# A nanobody against a cupin domain, mutation by mutation

A methionine lies on a strand of the target, a cupin type-2 domain-containing protein from Pseudomonadota, just where the nanobody's CDR3 loop runs alongside. All structures and outcomes here are computed rather than measured, with each mutation judged by how its modelled complex scores.

Target sequence: MRPEYGVLVCRLLEHLPKPVATGFGTSIVEVVPGGAVDLHSHHEHELWVLISGSGLFEADGQTTPVTGTMLFYIAPHQMHAIRNTDPEISLNFLSMWWD

Starting nanobody: EVQLLESGGGEVQPGGSLRLSCAASGFTVSRYLMSWYRQAPGKQREWVSTIRSGYPILYAESVKGRFTISRDNAKNTLYLQMSSLRAEDTAVYYCAAFLIGPGGLVIVITSNNAYWGQGTLVTVKP

Modelled complex:
């Protein structure tokens, strides 16, 4: 669990009954109302697939609304963030990353 | 060929109203995620509002209660009704269409795969 306001992370492969070497990581991420994944970057490729909720995705200074079924590809070292702008409903997405 | 053509921009006094239009050809607006963006001089383009069938209409916090997004499917046209205009609303306004793919999935890639119009200028006089 990373210390970010209103963000809960469940790393999915760690919950398997046996370790699985996959070459990628994956998590379910919940951003509670008013929460955010702050602007950051990393060396991995990443996909975010919206499960439920709404908000604002930011990458390279451009904001994109997050609503409905959406997939975001995040390139290595691309600055990215997501904010839950809903006052009542959590924003949930699947994250997958690899090198 | 997909084309988006904005119109309706102009000069307006503070507190005034304008209605922007975005005429679409080559696709049906009701089958796309349609958005308005704006870019003020010297600033990055910012999101304003989004309409997508089956989902709540979304507005940027700075325009809530003053702007209304809508569409006319018969005319294949997206609208932005702007009221209570302020100096900070001065910008070139763009409409954008995001493709809705298989399973209703909208894919956003780093090299933005949306269609964009050419923009229409809105100037709110001091």
């Amino acid at each position: 669990m990373r210390p970010e306001y209103g963000v809960l992370v469940c790393r999915l492969l760690e919950h398997l009954p046996k370790p699985v070497a996959t070459g990628f990581g994956t998590s379910i991420v919940e951003v509670v109302p008013g929460g955010a994944v702050d602007l950051h970057s990393h060396h991995e490729h990443e996909l975010w697939v919206l499960i439920s909720g709404s908000g604002l995705f930011e990458a390279d200074g451009q904001t994109t609304p997050v609503t409905g079924t959406m997939l975001f590809y995040i390139a290595p070292h691309q600055m990215h963030a997501i904010r839950n702008t809903d006052p009542e409903i959590s924003l949930n997405f699947l994250s997958m990353w690899w090198d | 060929e997909v084309q988006l053509l904005e119109s309706g921009g102009g000069e307006v006094q503070p507190g005034g109203s304008l209605r922007l239009s975005c005429a679409a050809s080559g696709f049906t607006v009701s089958r796309y995620l349609m958005s308005w963006y704006r870019q003020a001089p010297g600033k990055q383009r910012e999101w304003v509002s989004t309409i997508r069938s089956g989902y709540p209409i979304l507005y940027a916090e700075s325009v809530k209660g003053r702007f209304t997004i809508s569409r006319d499917n018969a005319k294949n046209t997206l609208y932005l009704q702007m009221s209570s205009l302020r100096a900070e609303d001065t910008a070139v306004y763009y409409c954008a269409a995001f493709l809705i793919g298989p399973g209703g999935l909208v894919i956003v890639i780093t090299s933005n795969n949306a269609y964009w119009g050419q923009g229409t200028l809105v100037t709110v006089k001091p």

Numbering is sequential along each chain, not by an antibody scheme. Each candidate is built on and compared with the template, the best design so far. Residues belong to the nanobody unless marked as the target's.

## 1. Y55→E, G103→R and S111→G

With Y55→E in CDR2 and G103→R and S111→G in CDR3, predicted affinity increases. Glutamate rests against target G68 as tyrosine did, and positions 103 and 111 make no lasting contact before or after. Framework Y37 gains packing on target T63, while I107 loosens from target L71. These shifts do not clearly explain the gain. All three mutations enter the template.

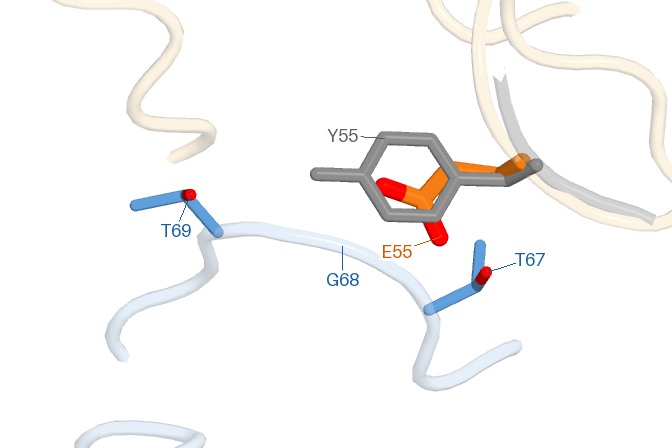
Y55→E beside target T67, G68 and T69, with the old side chain gray, the new one orange and target residues blue. These views use one predicted model apiece and draw its polar contacts as dashes; a bond that most other predictions lack is treated as absent in the text.

## 2. S35→K, G104→K and V108→L

Combining S35→K in CDR1 with G104→K and V108→L in CDR3 is far inferior by the score. In the template, S35 and G104 graze target P65 and T69 respectively. V108 packs against target F72 and forms backbone hydrogen bonds with target L71 and Y73, as paired strands do. The candidate cannot be placed reliably, so its contacts are unknown, though two long lysines may be hard to accommodate.

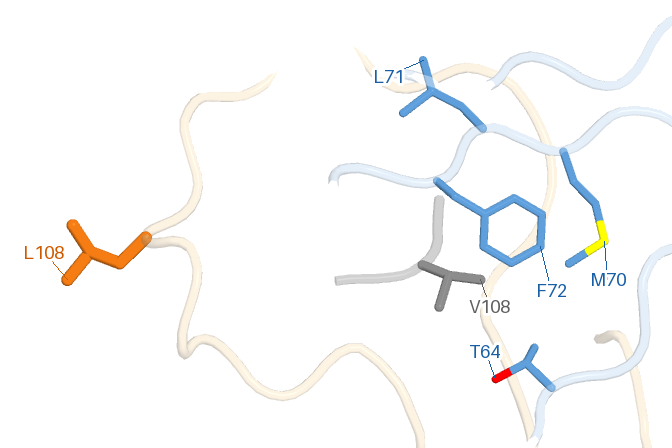
V108→L, laid onto the template's pose, with target T64, M70, L71 and F72.

## 3. E55→H and V108→K

Predicted affinity decreases sharply with E55→H and V108→K. No trustworthy complex emerges to show what becomes of the contacts with target G68 and F72. Burying lysine's charge beside that phenylalanine is a plausible cost, but the histidine may contribute.

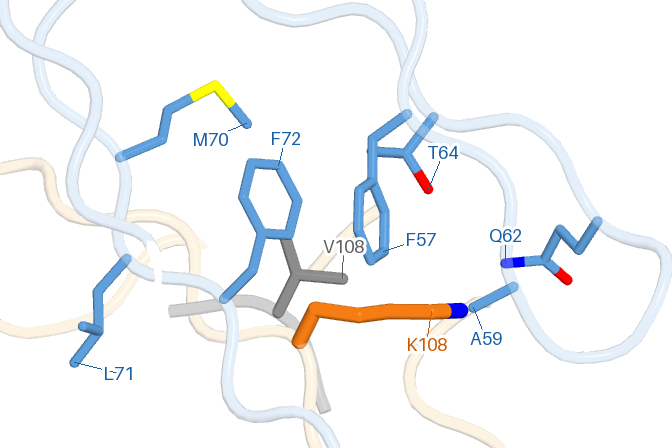
V108→K with target F57, A59, Q62, T64, M70, L71 and F72.

## 4. T50→I and V106→R

The candidate carrying T50→I in CDR2 and V106→R in CDR3 scores as greatly inferior. The template's T50 lies against target P65, while V106 covers target M70 and pairs its backbone with target T69 and L71. The new pose is uncertain. A long, charged arginine may disturb that pairing, although neither mutation is tested alone.

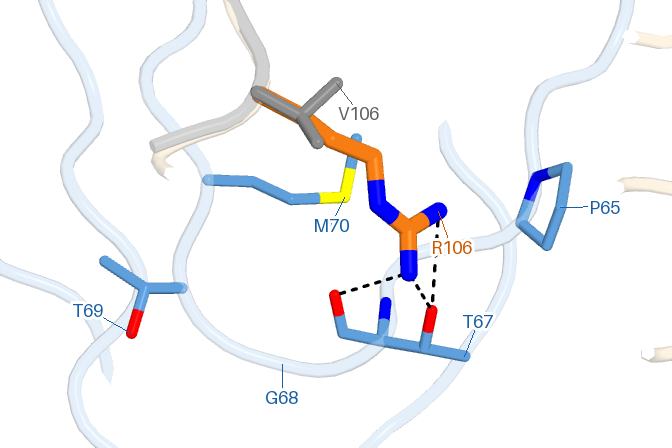
V106→R with target P65, T67, G68, T69 and M70.

## 5. R52→T and I107→L

R52→T in CDR2 and I107→L in CDR3 bring a large decrease in predicted affinity. In the template, R52 lies over target G68 and hydrogen-bonds to the backbone of target T67 and T69, whereas I107 only brushes target L71. The candidate has no dependable pose, but threonine is probably too short to replace arginine's bonds.

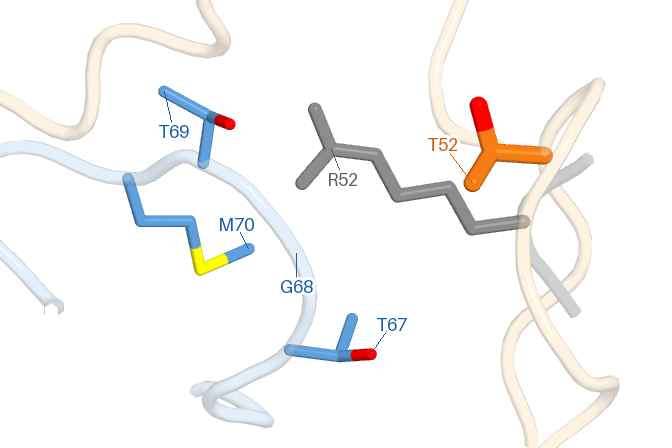
R52→T with target T67, G68, T69 and M70.

## 6. S35→I and F98→H

Together, S35→I in CDR1 and F98→H in CDR3 are superior by the score, and both are kept. Isoleucine packs against target P65, which serine hardly reached. Histidine touches target T64 more lightly than phenylalanine did, and L58 leaves target S54. Better hydrophobic cover for the proline ring is a reasonable explanation, though the two mutations' effects cannot be separated.

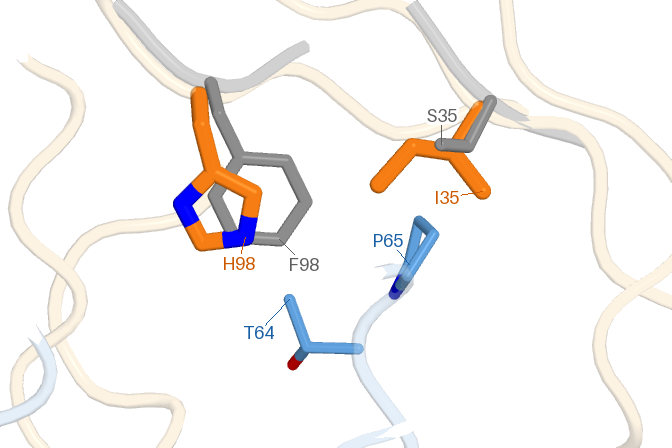
F98→H and S35→I with target T64 and P65.

## 7. E55→Y

Restoring tyrosine with E55→Y leaves predicted affinity essentially level, so the template keeps glutamate. Tyrosine maintains the contact with target G68 and adds a hydrogen bond to target T69, while T110 loses its packing on target Q78. An extra hydrogen bond need not pay, since polar groups give up water to form one.

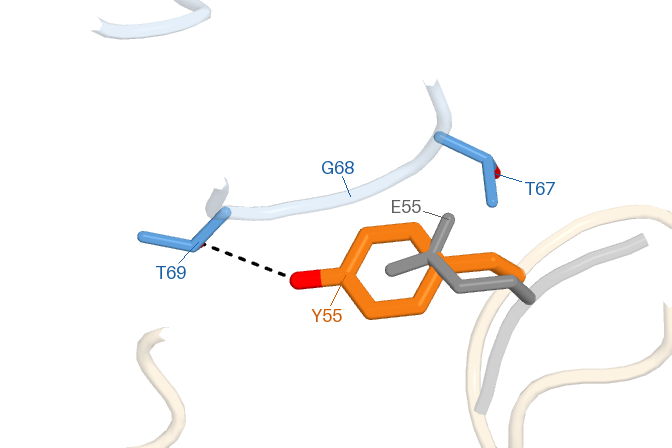
E55→Y with target T67, G68 and T69.

## 8. R103→Y and I107→V

Two CDR3 mutations, R103→Y and I107→V, increase predicted affinity and are carried forward. Position 103 still has no stable partner, and valine meets target L71 as isoleucine did. Elsewhere, L58 regains target S54, T110 reaches target I74, and framework W116 leaves target Q62. The smaller, strand-favoring valine may let CDR3 settle differently, but the contacts leave the cause open.

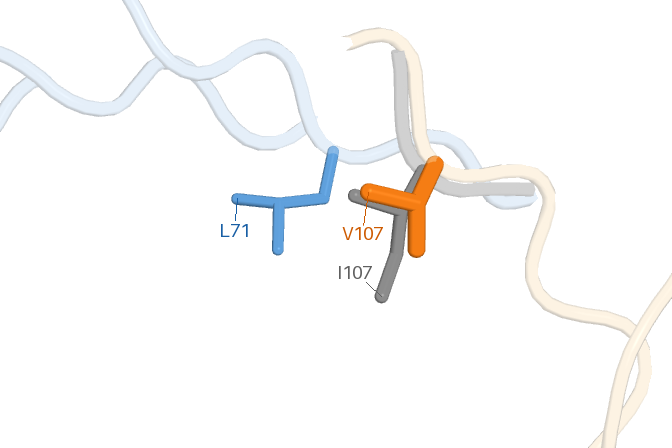
I107→V with target L71.

## 9. T50→F and N112→H

By the score, T50→F with CDR3's N112→H is far inferior. Phenylalanine keeps threonine's contact with target P65 and adds target T67, while histidine drops asparagine's contact with target Q62. Hydrogen bonds appear from T110 to target Y73 and from G111 to target D60, and W116 regains target Q62. However, I35, Y37 and E55 lose their packing on target P65, T63 and G68 respectively. The bulky ring may be pushing these neighbors away.

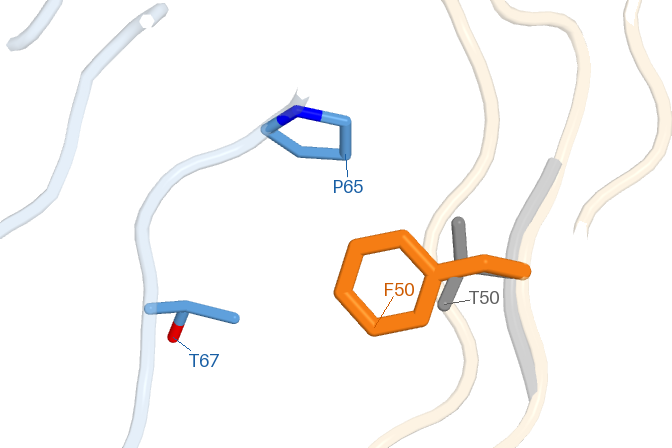
T50→F with target P65 and T67, the old binder laid onto the new pose.

## 10. T110→G

Predicted affinity increases with T110→G alone, which joins the template. Threonine's packing against target A59, I74 and Q78 disappears, yet the backbone hydrogen bond with target Y73 remains. Glycine may relieve crowding or allow a more comfortable backbone turn where CDR3's paired stretch ends.

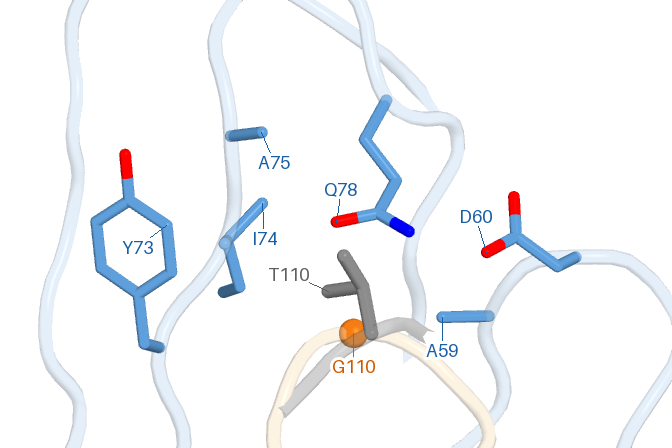
T110→G with target A59, D60, Y73, I74, A75 and Q78.

## 11. L33→M

L33→M in CDR1 makes no appreciable difference to the score and is not retained. Leucine skims target T67 and M70, whereas flexible methionine settles against the latter. E55 also gains a hydrogen bond to target T67. The contacts do not explain why these additions bring no benefit.

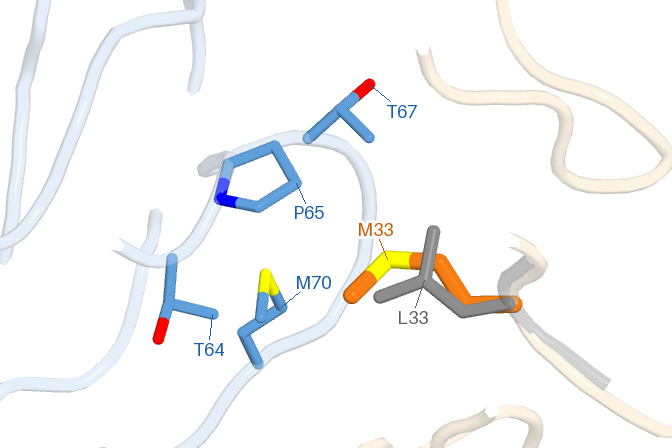
L33→M with target T64, P65, T67 and M70.

## 12. L105→Y and V108→I

Pairing L105→Y with V108→I in CDR3 decreases predicted affinity. Leucine 105 contacts target T69 and M70, but tyrosine keeps only the first. Isoleucine 108 preserves valine's backbone bonds and its packing on target T64 and F72, and adds target M70. Meanwhile, V107 loses target L71 and L58 loses target S54. Extra bulk at either position could be shifting the strand.

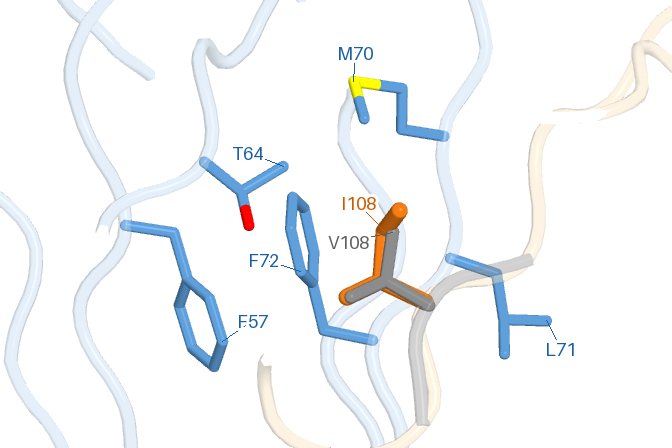
V108→I with target F57, T64, M70, L71 and F72.

## 13. L58→I and G110→N

This candidate, with L58→I in CDR2 and G110→N, is inferior by the score. Isoleucine, branched nearer the backbone, only grazes target S54 and T67, where leucine packed. Asparagine hydrogen-bonds to target Q78 but loses glycine's backbone bond with target Y73. Either loss could matter, and L33's new packing on target M70 does not compensate.

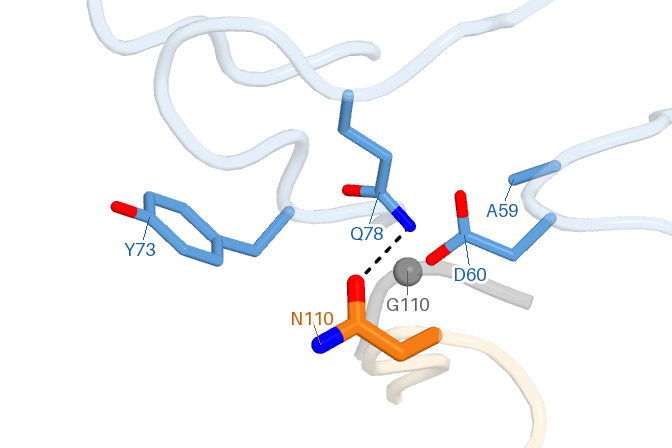
G110→N with target A59, D60, Y73 and Q78.

## 14. R52→H

On its own, R52→H decreases predicted affinity. Histidine leans on target T67 but lacks arginine's hydrogen bonds to the backbone of target T67 and T69 and its contact with target G68. This loop seems to suit a long hydrogen-bond donor, consistent with candidate 5.

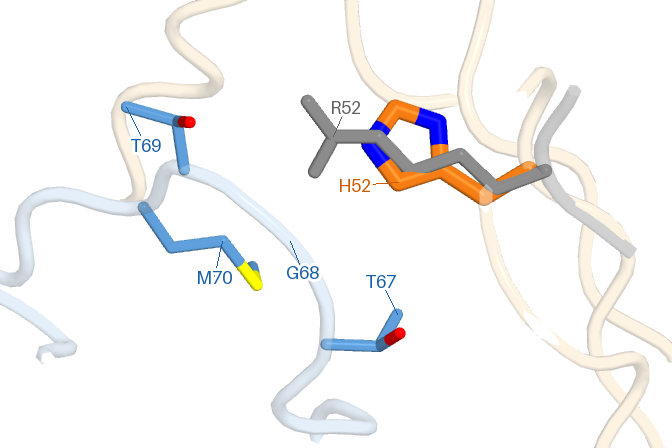
R52→H with target T67, G68, T69 and M70.

## 15. V106→K

The single mutation V106→K is far inferior by the score. Valine paired with target T69 and L71 and covered target M70, whereas lysine yields no reliable pose. Alongside candidate 4, this suggests that a long, positive side chain is a poor substitute for a compact, hydrophobic strand former here.

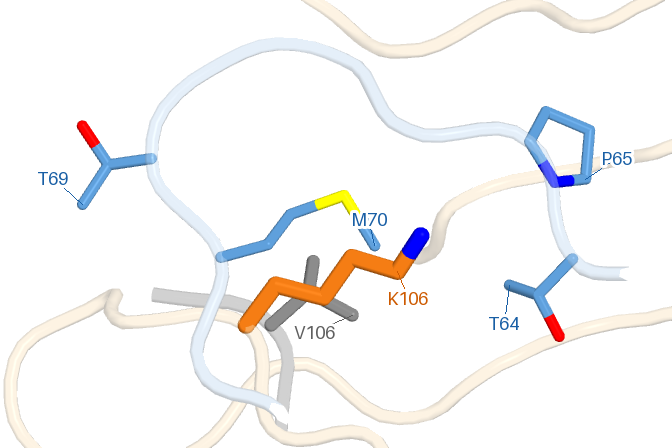
V106→K with target T64, P65, T69 and M70.

## 16. H98→N, G104→Y and G110→F

With H98→N, G104→Y and G110→F, all in CDR3, predicted affinity decreases steeply. Position 98 loses its faint contact with target T64, and 104 still only brushes target T69. Phenylalanine 110 packs against target A75, and its backbone bonds to target Q78 instead of Y73. V108 leaves target T64, while N112 meets target Q62. The paired strand may be fraying, though no one mutation can be blamed.

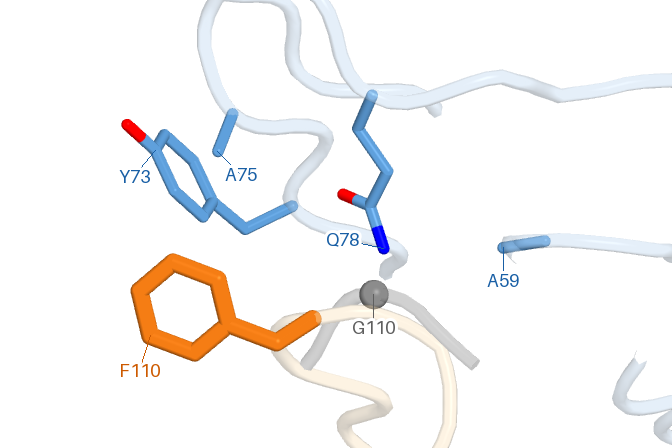
G110→F with target A59, Y73, A75 and Q78.

## What this target wants

Candidate 10 is the best overall, far superior to the start by the score and with a confidently predicted interface. It carries S35→I, Y55→E, F98→H, G103→Y, I107→V, T110→G and S111→G.

Final nanobody: EVQLLESGGGEVQPGGSLRLSCAASGFTVSRYLMIWYRQAPGKQREWVSTIRSGEPILYAESVKGRFTISRDNAKNTLYLQMSSLRAEDTAVYYCAAHLIGPYGLVVVIGGNNAYWGQGTLVTVKP

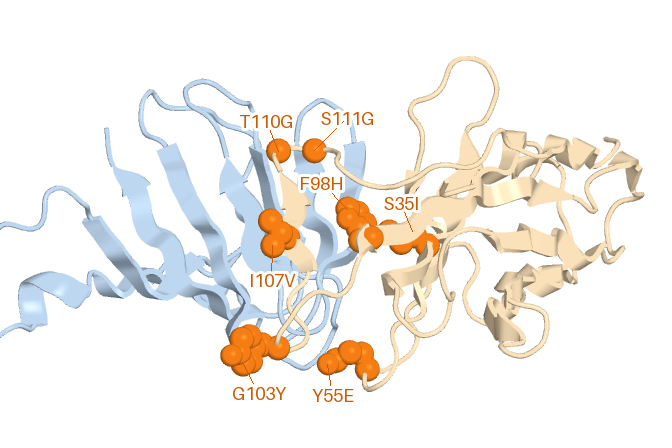
The whole final complex, with the target pale blue, the binder pale orange and side chains that differ from the start as orange spheres.

The predictions favor a CDR3 strand whose positions 106, 108 and 110 pair with the backbone of target T69, L71 and Y73. Hydrophobic side chains from L105 to I109, with compact valines at 106 to 108, cover target M70 through Y73, and glycine suits position 110.

Around that strand, they favor arginine at 52 for the target's T67–T69 loop, and I35, W47 and a modest T50 around target P65. Y37 hydrogen-bonds to target Q62 and T63, and L58 covers target S54 and T67. Position 33 accepts leucine or methionine, and 55 glutamate or tyrosine.

The clearest things to avoid are a long, positive side chain at 106 and the loss of arginine at 52. Added charge or bulk at 108 and larger residues at 50 or 110 also look unfavorable, though that evidence comes only from combined mutations.